# Editing a minibinder against a DUF5067 domain-containing protein

The target was a DUF5067 domain-containing protein from Companilactobacillus.

Target sequence: MIKDANGDPALLVKYNYTNKTQNNEVPQKVQNTAIMIKQDGQQLNPTSATGDYTTIINNSNTGQVQPGKNFDGALIVKVKNTDSEITMYFKNIQTNEWLDTTQPLKLK

Starting binder sequence: MSYFEEVAKRLEKRFDVKVTYKDHPGEGKVEVKAKRKDGEEIEAVVKYNKGEFDVSFQGKEDLSTALNFAWSLFSLALSLAQRR

Structure prediction before any mutation:
Amino acid sequence: MIKDANGDPALLVKYNYTNKTQNNEVPQKVQNTAIMIKQDGQQLNPTSATGDYTTIINNSNTGQVQPGKNFDGALIVKVKNTDSEITMYFKNIQTNEWLDTTQPLKLK
Amino acid sequence: MSYFEEVAKRLEKRFDVKVTYKDHPGEGKVEVKAKRKDGEEIEAVVKYNKGEFDVSFQGKEDLSTALNFAWSLFSLALSLAQRR
């Protein structure tokens, strides 16, 4: 884990995505509306980073991924602690339904 | 069956992929890959290095589904890194 802009522990997920669908993707919309991250029963909030990570996080906040294009983005959330597992939930954008399954991330 | 094996089997069934991994202990890295058994254009690679996760995904999935798939690979990568 890294430290956020306030010096607090945070989870950073960097990704490279090639859009081979026929739909435009908006990473900010996906990250804000189709992804929910929880720890100890609480939804974790987005946070800010410093230094080298700010550019790639800003890509997600401002960018689009048109069909056939490649994109580098990131999401970052402040964690409550560095011991408890973190669970991420995903929504099917077409049906607007939360998916049944998730895989916990065991920090220890 | 281990946590790694259970998650890998669910991914292989759900996405019809094969999951493999490479362990780079001298560099503090673990790499987990998943790709179609028949060579389809679905491929994800998750690298764990020094507390950071890097994901690449290619395929005919929207971003939300791609990240869902990658998140399960994060769990695999971290579990392998923690074994050592």

All structures and binding effects described here were computed, and none has been tested experimentally.

Mutant 1. Changing the binder's Asn68 to Pro and Ser72 to His likely disfavored complex formation strongly. These residues in the second helix had rested against the target's Phe90 and Gln103, respectively, and the mutant could not be placed reliably on the target. Proline may have disrupted the helix, though the edits were not separated.

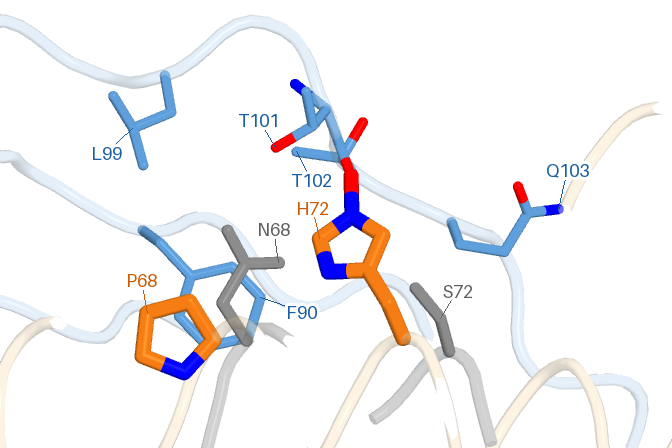
Asn68 to Pro and Ser72 to His near the target's Phe90 and Gln103, with old side chains gray, new ones orange and target residues blue. Dashes in these pictures mark polar contacts in a single prediction; some don't hold up in repeat predictions, and the text doesn't count them.

Mutant 2. The Asn68 to His variant was predicted to gain affinity and became the best design so far. Histidine kept the contact with the target's Phe90 and also reached Leu99, suggesting that a ring covered this nonpolar patch better than a small amide.

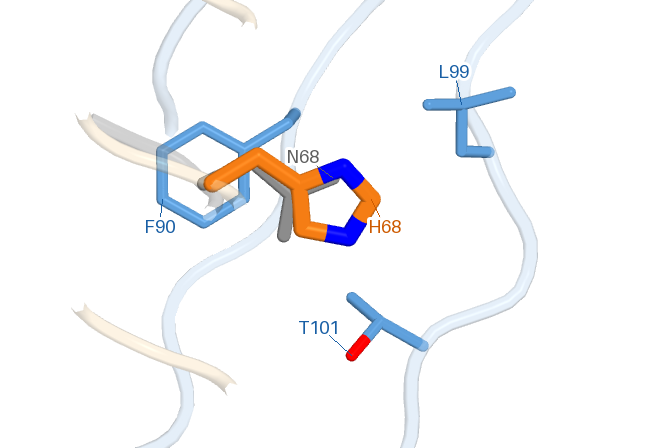
Asn68 to His with the target's Phe90, Leu99 and Thr101.

Mutant 3. With Ser56 to Thr and Asp62 to Pro, modeled target engagement improved, and both edits were carried forward. Position 56, in the fourth strand, only grazed the target's Asn16 either way. In the following loop, proline traded aspartate's contact with the target's Ile93 for glancing ones with Tyr17, Thr21 and Glu25, while binder Gly59 gained a backbone hydrogen bond to the target's Lys20. A stiffer, less acidic loop may have helped, but neither edit was tested alone.

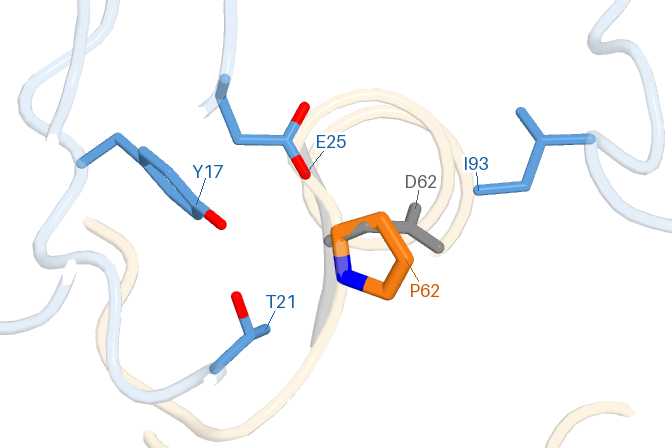
Asp62 to Pro with the target's Tyr17, Thr21, Glu25 and Ile93.

Mutant 4. For Gly59 to Asn, the predicted change in binding was a large decrease. Glycine, at the end of the fourth strand, had made a backbone hydrogen bond with the target's Lys20, whereas asparagine merely brushed Thr18 and Lys20. The pairing may depend on a backbone shape that glycine adopts most easily.

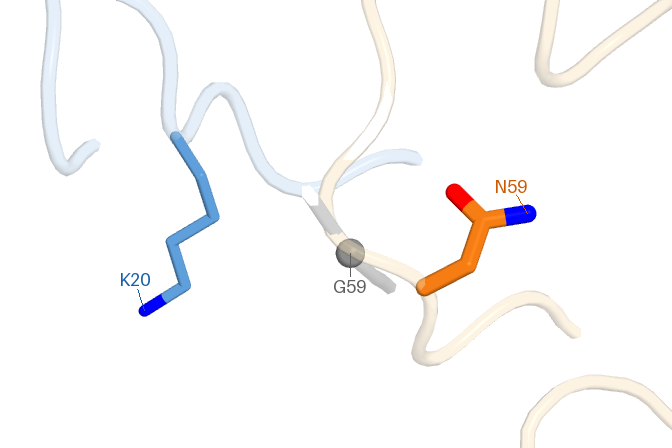
Gly59 to Asn beside the target's Lys20.

Mutant 5. Lys60 to Arg with Gln82 to His likely hindered complex formation severely. Loop position 60 still lay against the target's Lys20, and histidine, in the second helix, made fuller contact with the target's Lys106. Neither contact explained the result, although binder Gly59 lost its backbone bond to the target's Lys20.

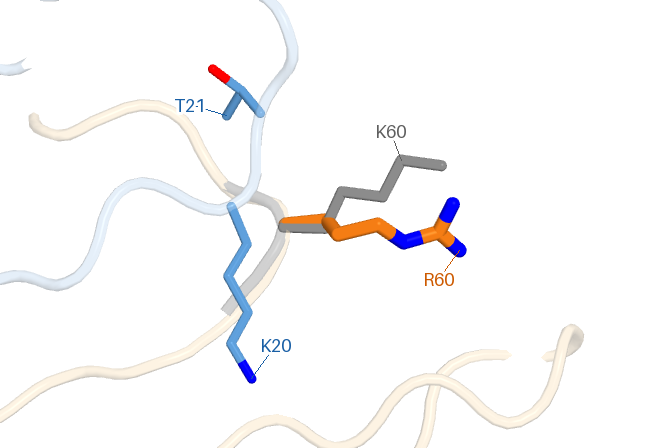
Lys60 to Arg near the target's Lys20 and Thr21.

Mutant 6. The Leu78 to Gln variant was expected to gain affinity and became the best design so far. Leucine, in the second helix, had scarcely reached the target's Leu105 and Lys106. Glutamine lay against Lys106 and hydrogen-bonded to its backbone, so an amide probably made better use of this spot. Binder Tyr48 also gained a hydrogen bond to the backbone of the target's Leu107.

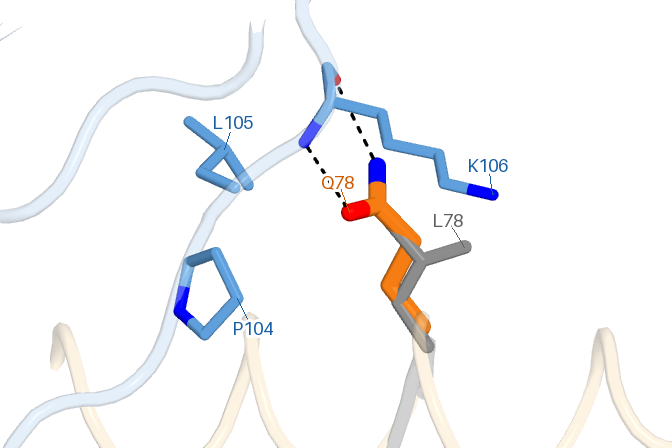
Leu78 to Gln with the target's Pro104, Leu105 and Lys106.

Mutant 7. Phe53 to Ile sharply reduced modeled engagement relative to the best design so far. Both residues, in the fourth strand, made backbone bonds with the target's Leu12 and Lys14 and touched Val13, but isoleucine contacted Leu11 instead of Leu105. The longer aromatic side chain may be needed to bridge Val13 and Leu105. Farther along, binder Gly59 lost its backbone pairing.

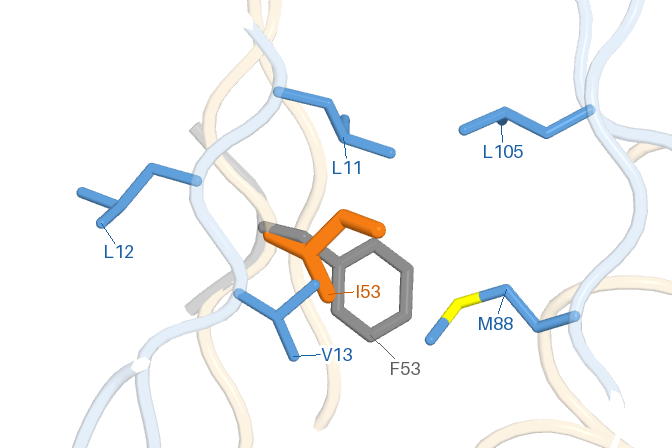
Phe53 to Ile among the target's Leu11, Leu12, Val13, Met88 and Leu105.

Mutant 8. For Phe53 to Ile with Glu61 to Val, the computed change in binding was a steep decrease. Isoleucine again missed the target's Leu105, while loop position 61 kept its backbone hydrogen bond to the target's Tyr17. Since isoleucine alone had fared very poorly, it could account for this result.

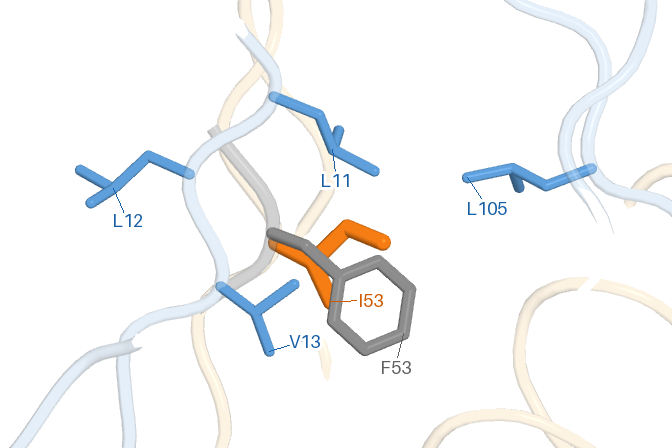
Phe53 to Ile with the target's Leu11, Leu12, Val13 and Leu105.

Mutant 9. Tyr48 to Leu with Gln58 to Ser likely disfavored complex formation. Leucine, in the third strand, still touched the target's Leu105 and Leu107 but lacked the hydroxyl to bond with the Leu107 backbone. Serine, in the fourth strand, exchanged packing against the target's Thr18 for a hydrogen bond to Lys20. Either loss could have mattered.

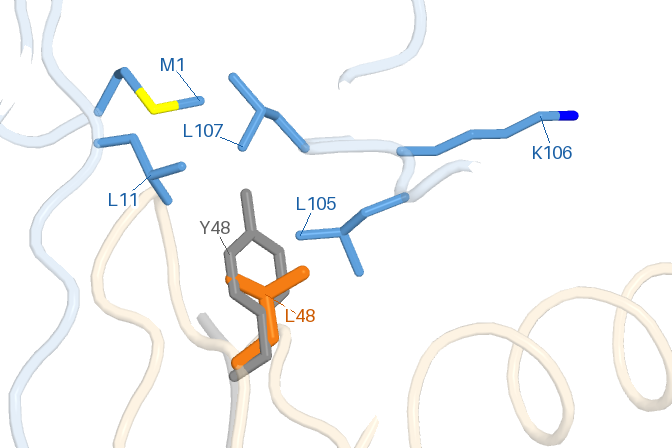
Tyr48 to Leu near the target's Met1, Leu11, Leu105, Lys106 and Leu107.

Mutant 10. The Gln82 to Glu variant was predicted to keep about the same affinity and was not carried forward. Its hydrogen bond to the target's Lys106 became a salt bridge. Near the end of the binder's helix, exposure to water may have limited the value of pairing charges.

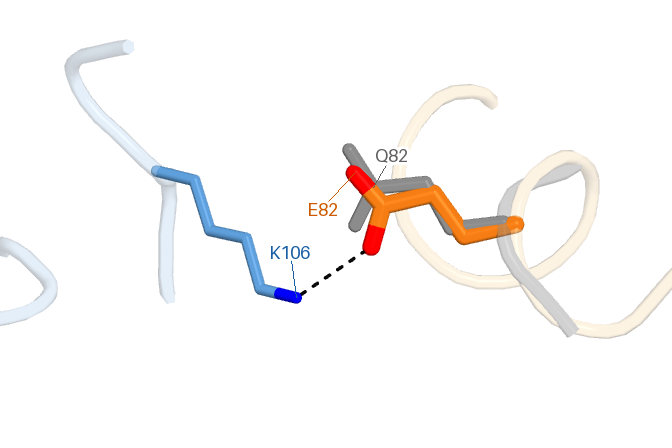
Gln82 to Glu beside the target's Lys106.

Mutant 11. With Arg14 to Lys, modeled engagement was comparable to that of the best design so far, which was retained. Arginine, in the first helix, had leaned on the target's Thr101, and lysine hydrogen-bonded to that residue's backbone. Either long, basic side chain seemed adequate.

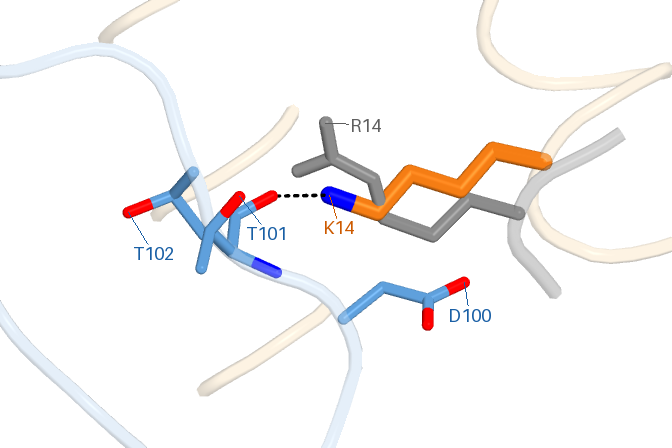
Arg14 to Lys near the target's Asp100, Thr101 and Thr102.

Mutant 12. For Phe57 to Ala, the expected change in binding was a decrease. Alanine preserved the fourth strand's backbone bonds with the target's Asn16 and Thr18 but could not reach the Tyr17 side chain. Losing that aromatic packing was the probable cost.

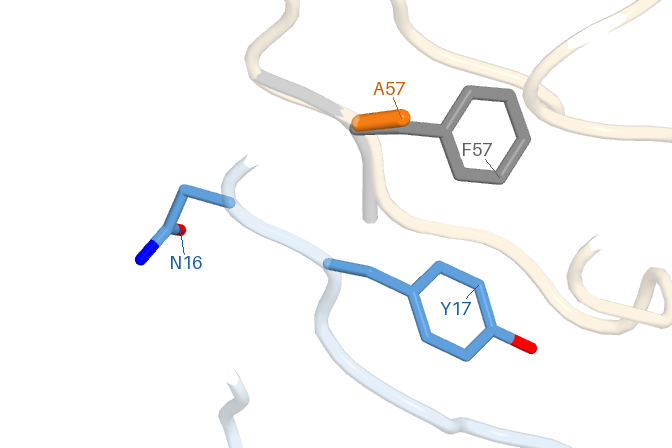
Phe57 to Ala beside the target's Asn16 and Tyr17.

Mutant 13. Gly51 to Tyr with Glu52 to Tyr likely worked strongly against complex formation. Loop position 51 switched its backbone partner from the target's Leu12 to Met1. Position 52, starting the fourth strand, lost its salt bridge with the target's Lys14 and its contacts with Tyr53. Binder Tyr48 also came away from the target's Leu105 and Leu107, suggesting that the added bulk distorted this turn.

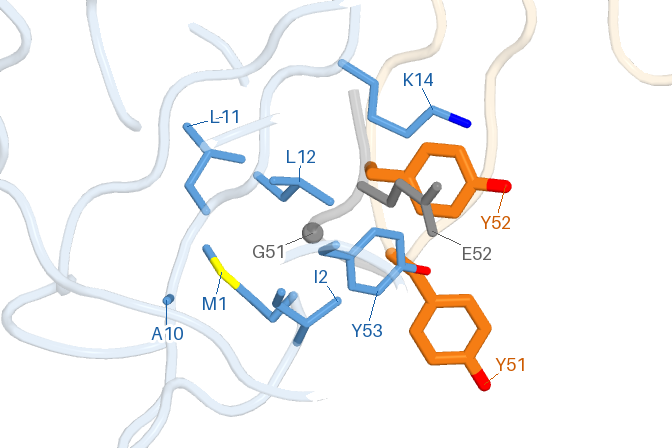
Gly51 to Tyr and Glu52 to Tyr near the target's Met1, Ile2, Leu12, Lys14 and Tyr53.

Mutant 14. The variant with Phe74 to Leu and Gln82 to Glu was predicted to bind about as well as the best design so far and was not adopted. In the second helix, leucine only skimmed the target's Leu105, which phenylalanine had rested against, and glutamate again paired with Lys106. Because glutamate alone had changed little, the ring at 74 appeared dispensable.

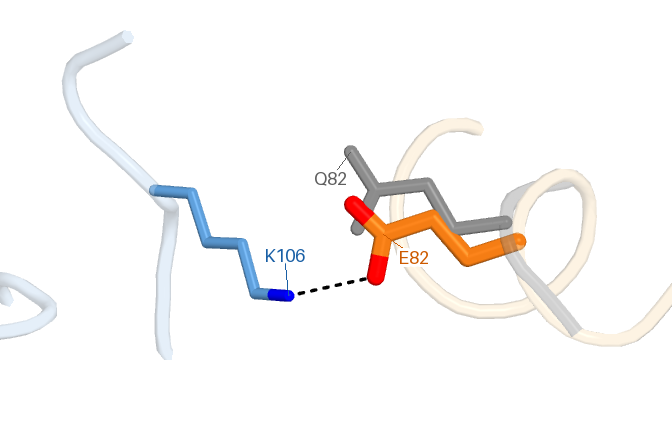
Gln82 to Glu with the target's Lys106.

Mutant 15. Lys50 to Leu left modeled engagement essentially unchanged and was not kept. This loop position retained its backbone bond with the target's Ile2 and added a contact with Lys108. Its backbone probably mattered more than its side chain.

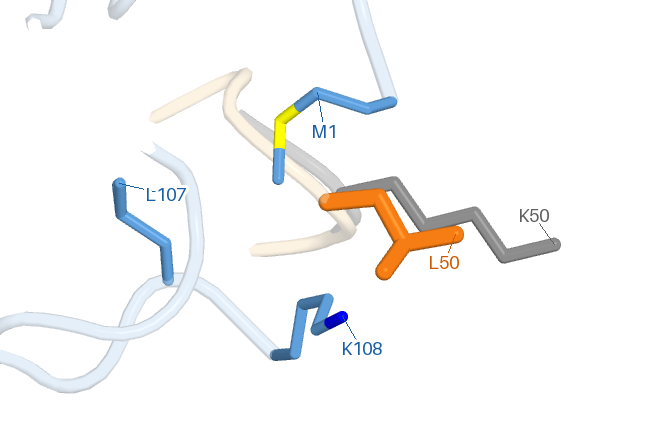
Lys50 to Leu near the target's Met1, Leu107 and Lys108.

Mutant 16. For Glu52 to Met, the computed change in binding was negligible, and glutamate stayed. Methionine still lay against the target's Leu12 and Tyr53 but gave up the Lys14 salt bridge and the Tyr53 hydrogen bond. Those polar links thus seemed optional, hinting that their loss alone did not explain mutant 13.

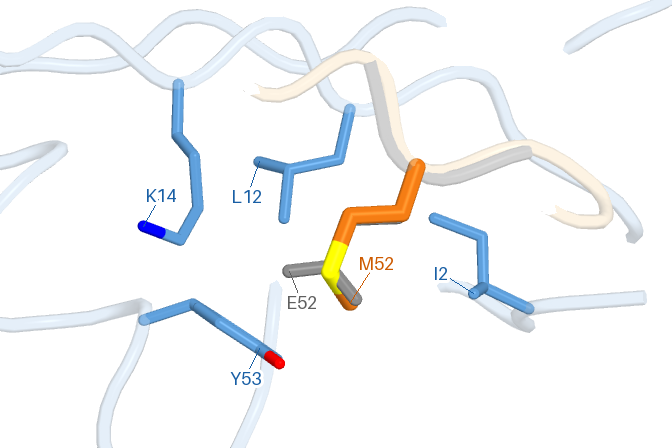
Glu52 to Met among the target's Ile2, Leu12, Lys14 and Tyr53.

Mutant 17. Phe57 to Leu with Glu61 to Asp likely disfavored complex formation markedly. Leucine lost both the packing against the target's Tyr17 and the backbone bond with Thr18, while aspartate kept the loop's backbone bond to Tyr17. This fit the preference for a ring suggested by alanine at 57, although aspartate may have contributed.

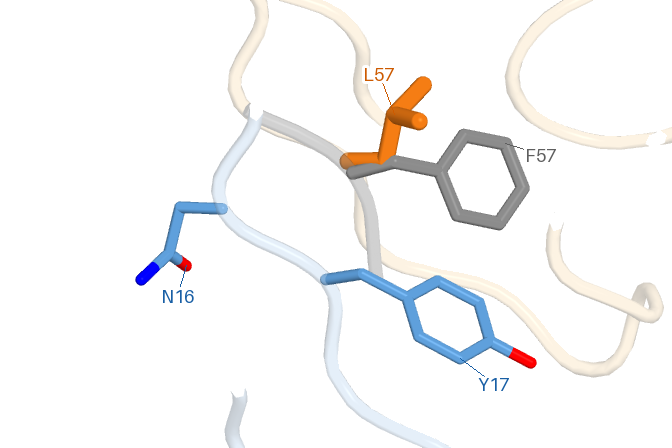
Phe57 to Leu beside the target's Asn16 and Tyr17.

The best design overall was mutant 6, which carried Ser56 to Thr, Asp62 to Pro, Asn68 to His and Leu78 to Gln. It was predicted to bind far better than the starting design, with a confidently modeled interface.

Final binder sequence: MSYFEEVAKRLEKRFDVKVTYKDHPGEGKVEVKAKRKDGEEIEAVVKYNKGEFDVTFQGKEPLSTALHFAWSLFSLAQSLAQRR

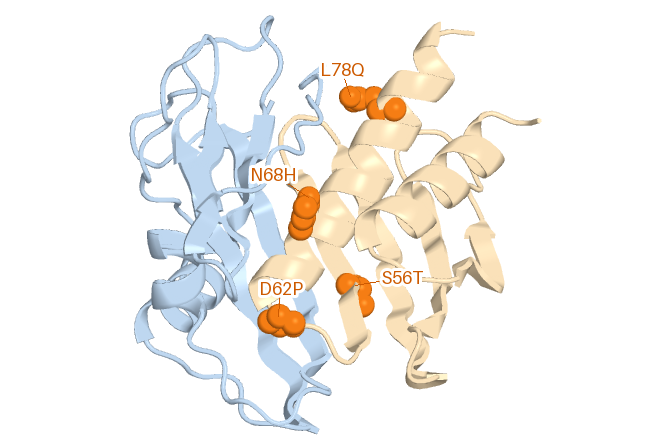
The final complex, with the target pale blue, the binder pale orange and side chains that differ from the start as orange spheres.

The predictions favored a binder whose fourth strand paired, backbone to backbone, with the target from Leu12 to Lys20. Along that strand they favored aromatic rings at 53, against the target's Val13 and Leu105, and at 57, against Tyr17, with glycine at 59. Tyrosine at 48 and glycine at 51 also looked worth keeping, though both were changed only in paired edits.

In the second helix, the models favored histidine at 68, which ended up against the target's Phe90 and hydrogen-bonded to Thr101, and glutamine at 78, bonding to the target's Lys106 backbone. Binder Leu63 and Trp71 made broad, largely nonpolar contacts, around the target's Tyr17 and Met88 respectively, but were never varied. Binder positions 14, 50, 52, 74 and 82 tolerated some substitution without predicted gain, even with an added salt bridge. The predictions argued against shrinking the strand's aromatic residues or replacing Gly59 and, less certainly, against crowding the turn at 51 and 52 or putting proline within the binding helix.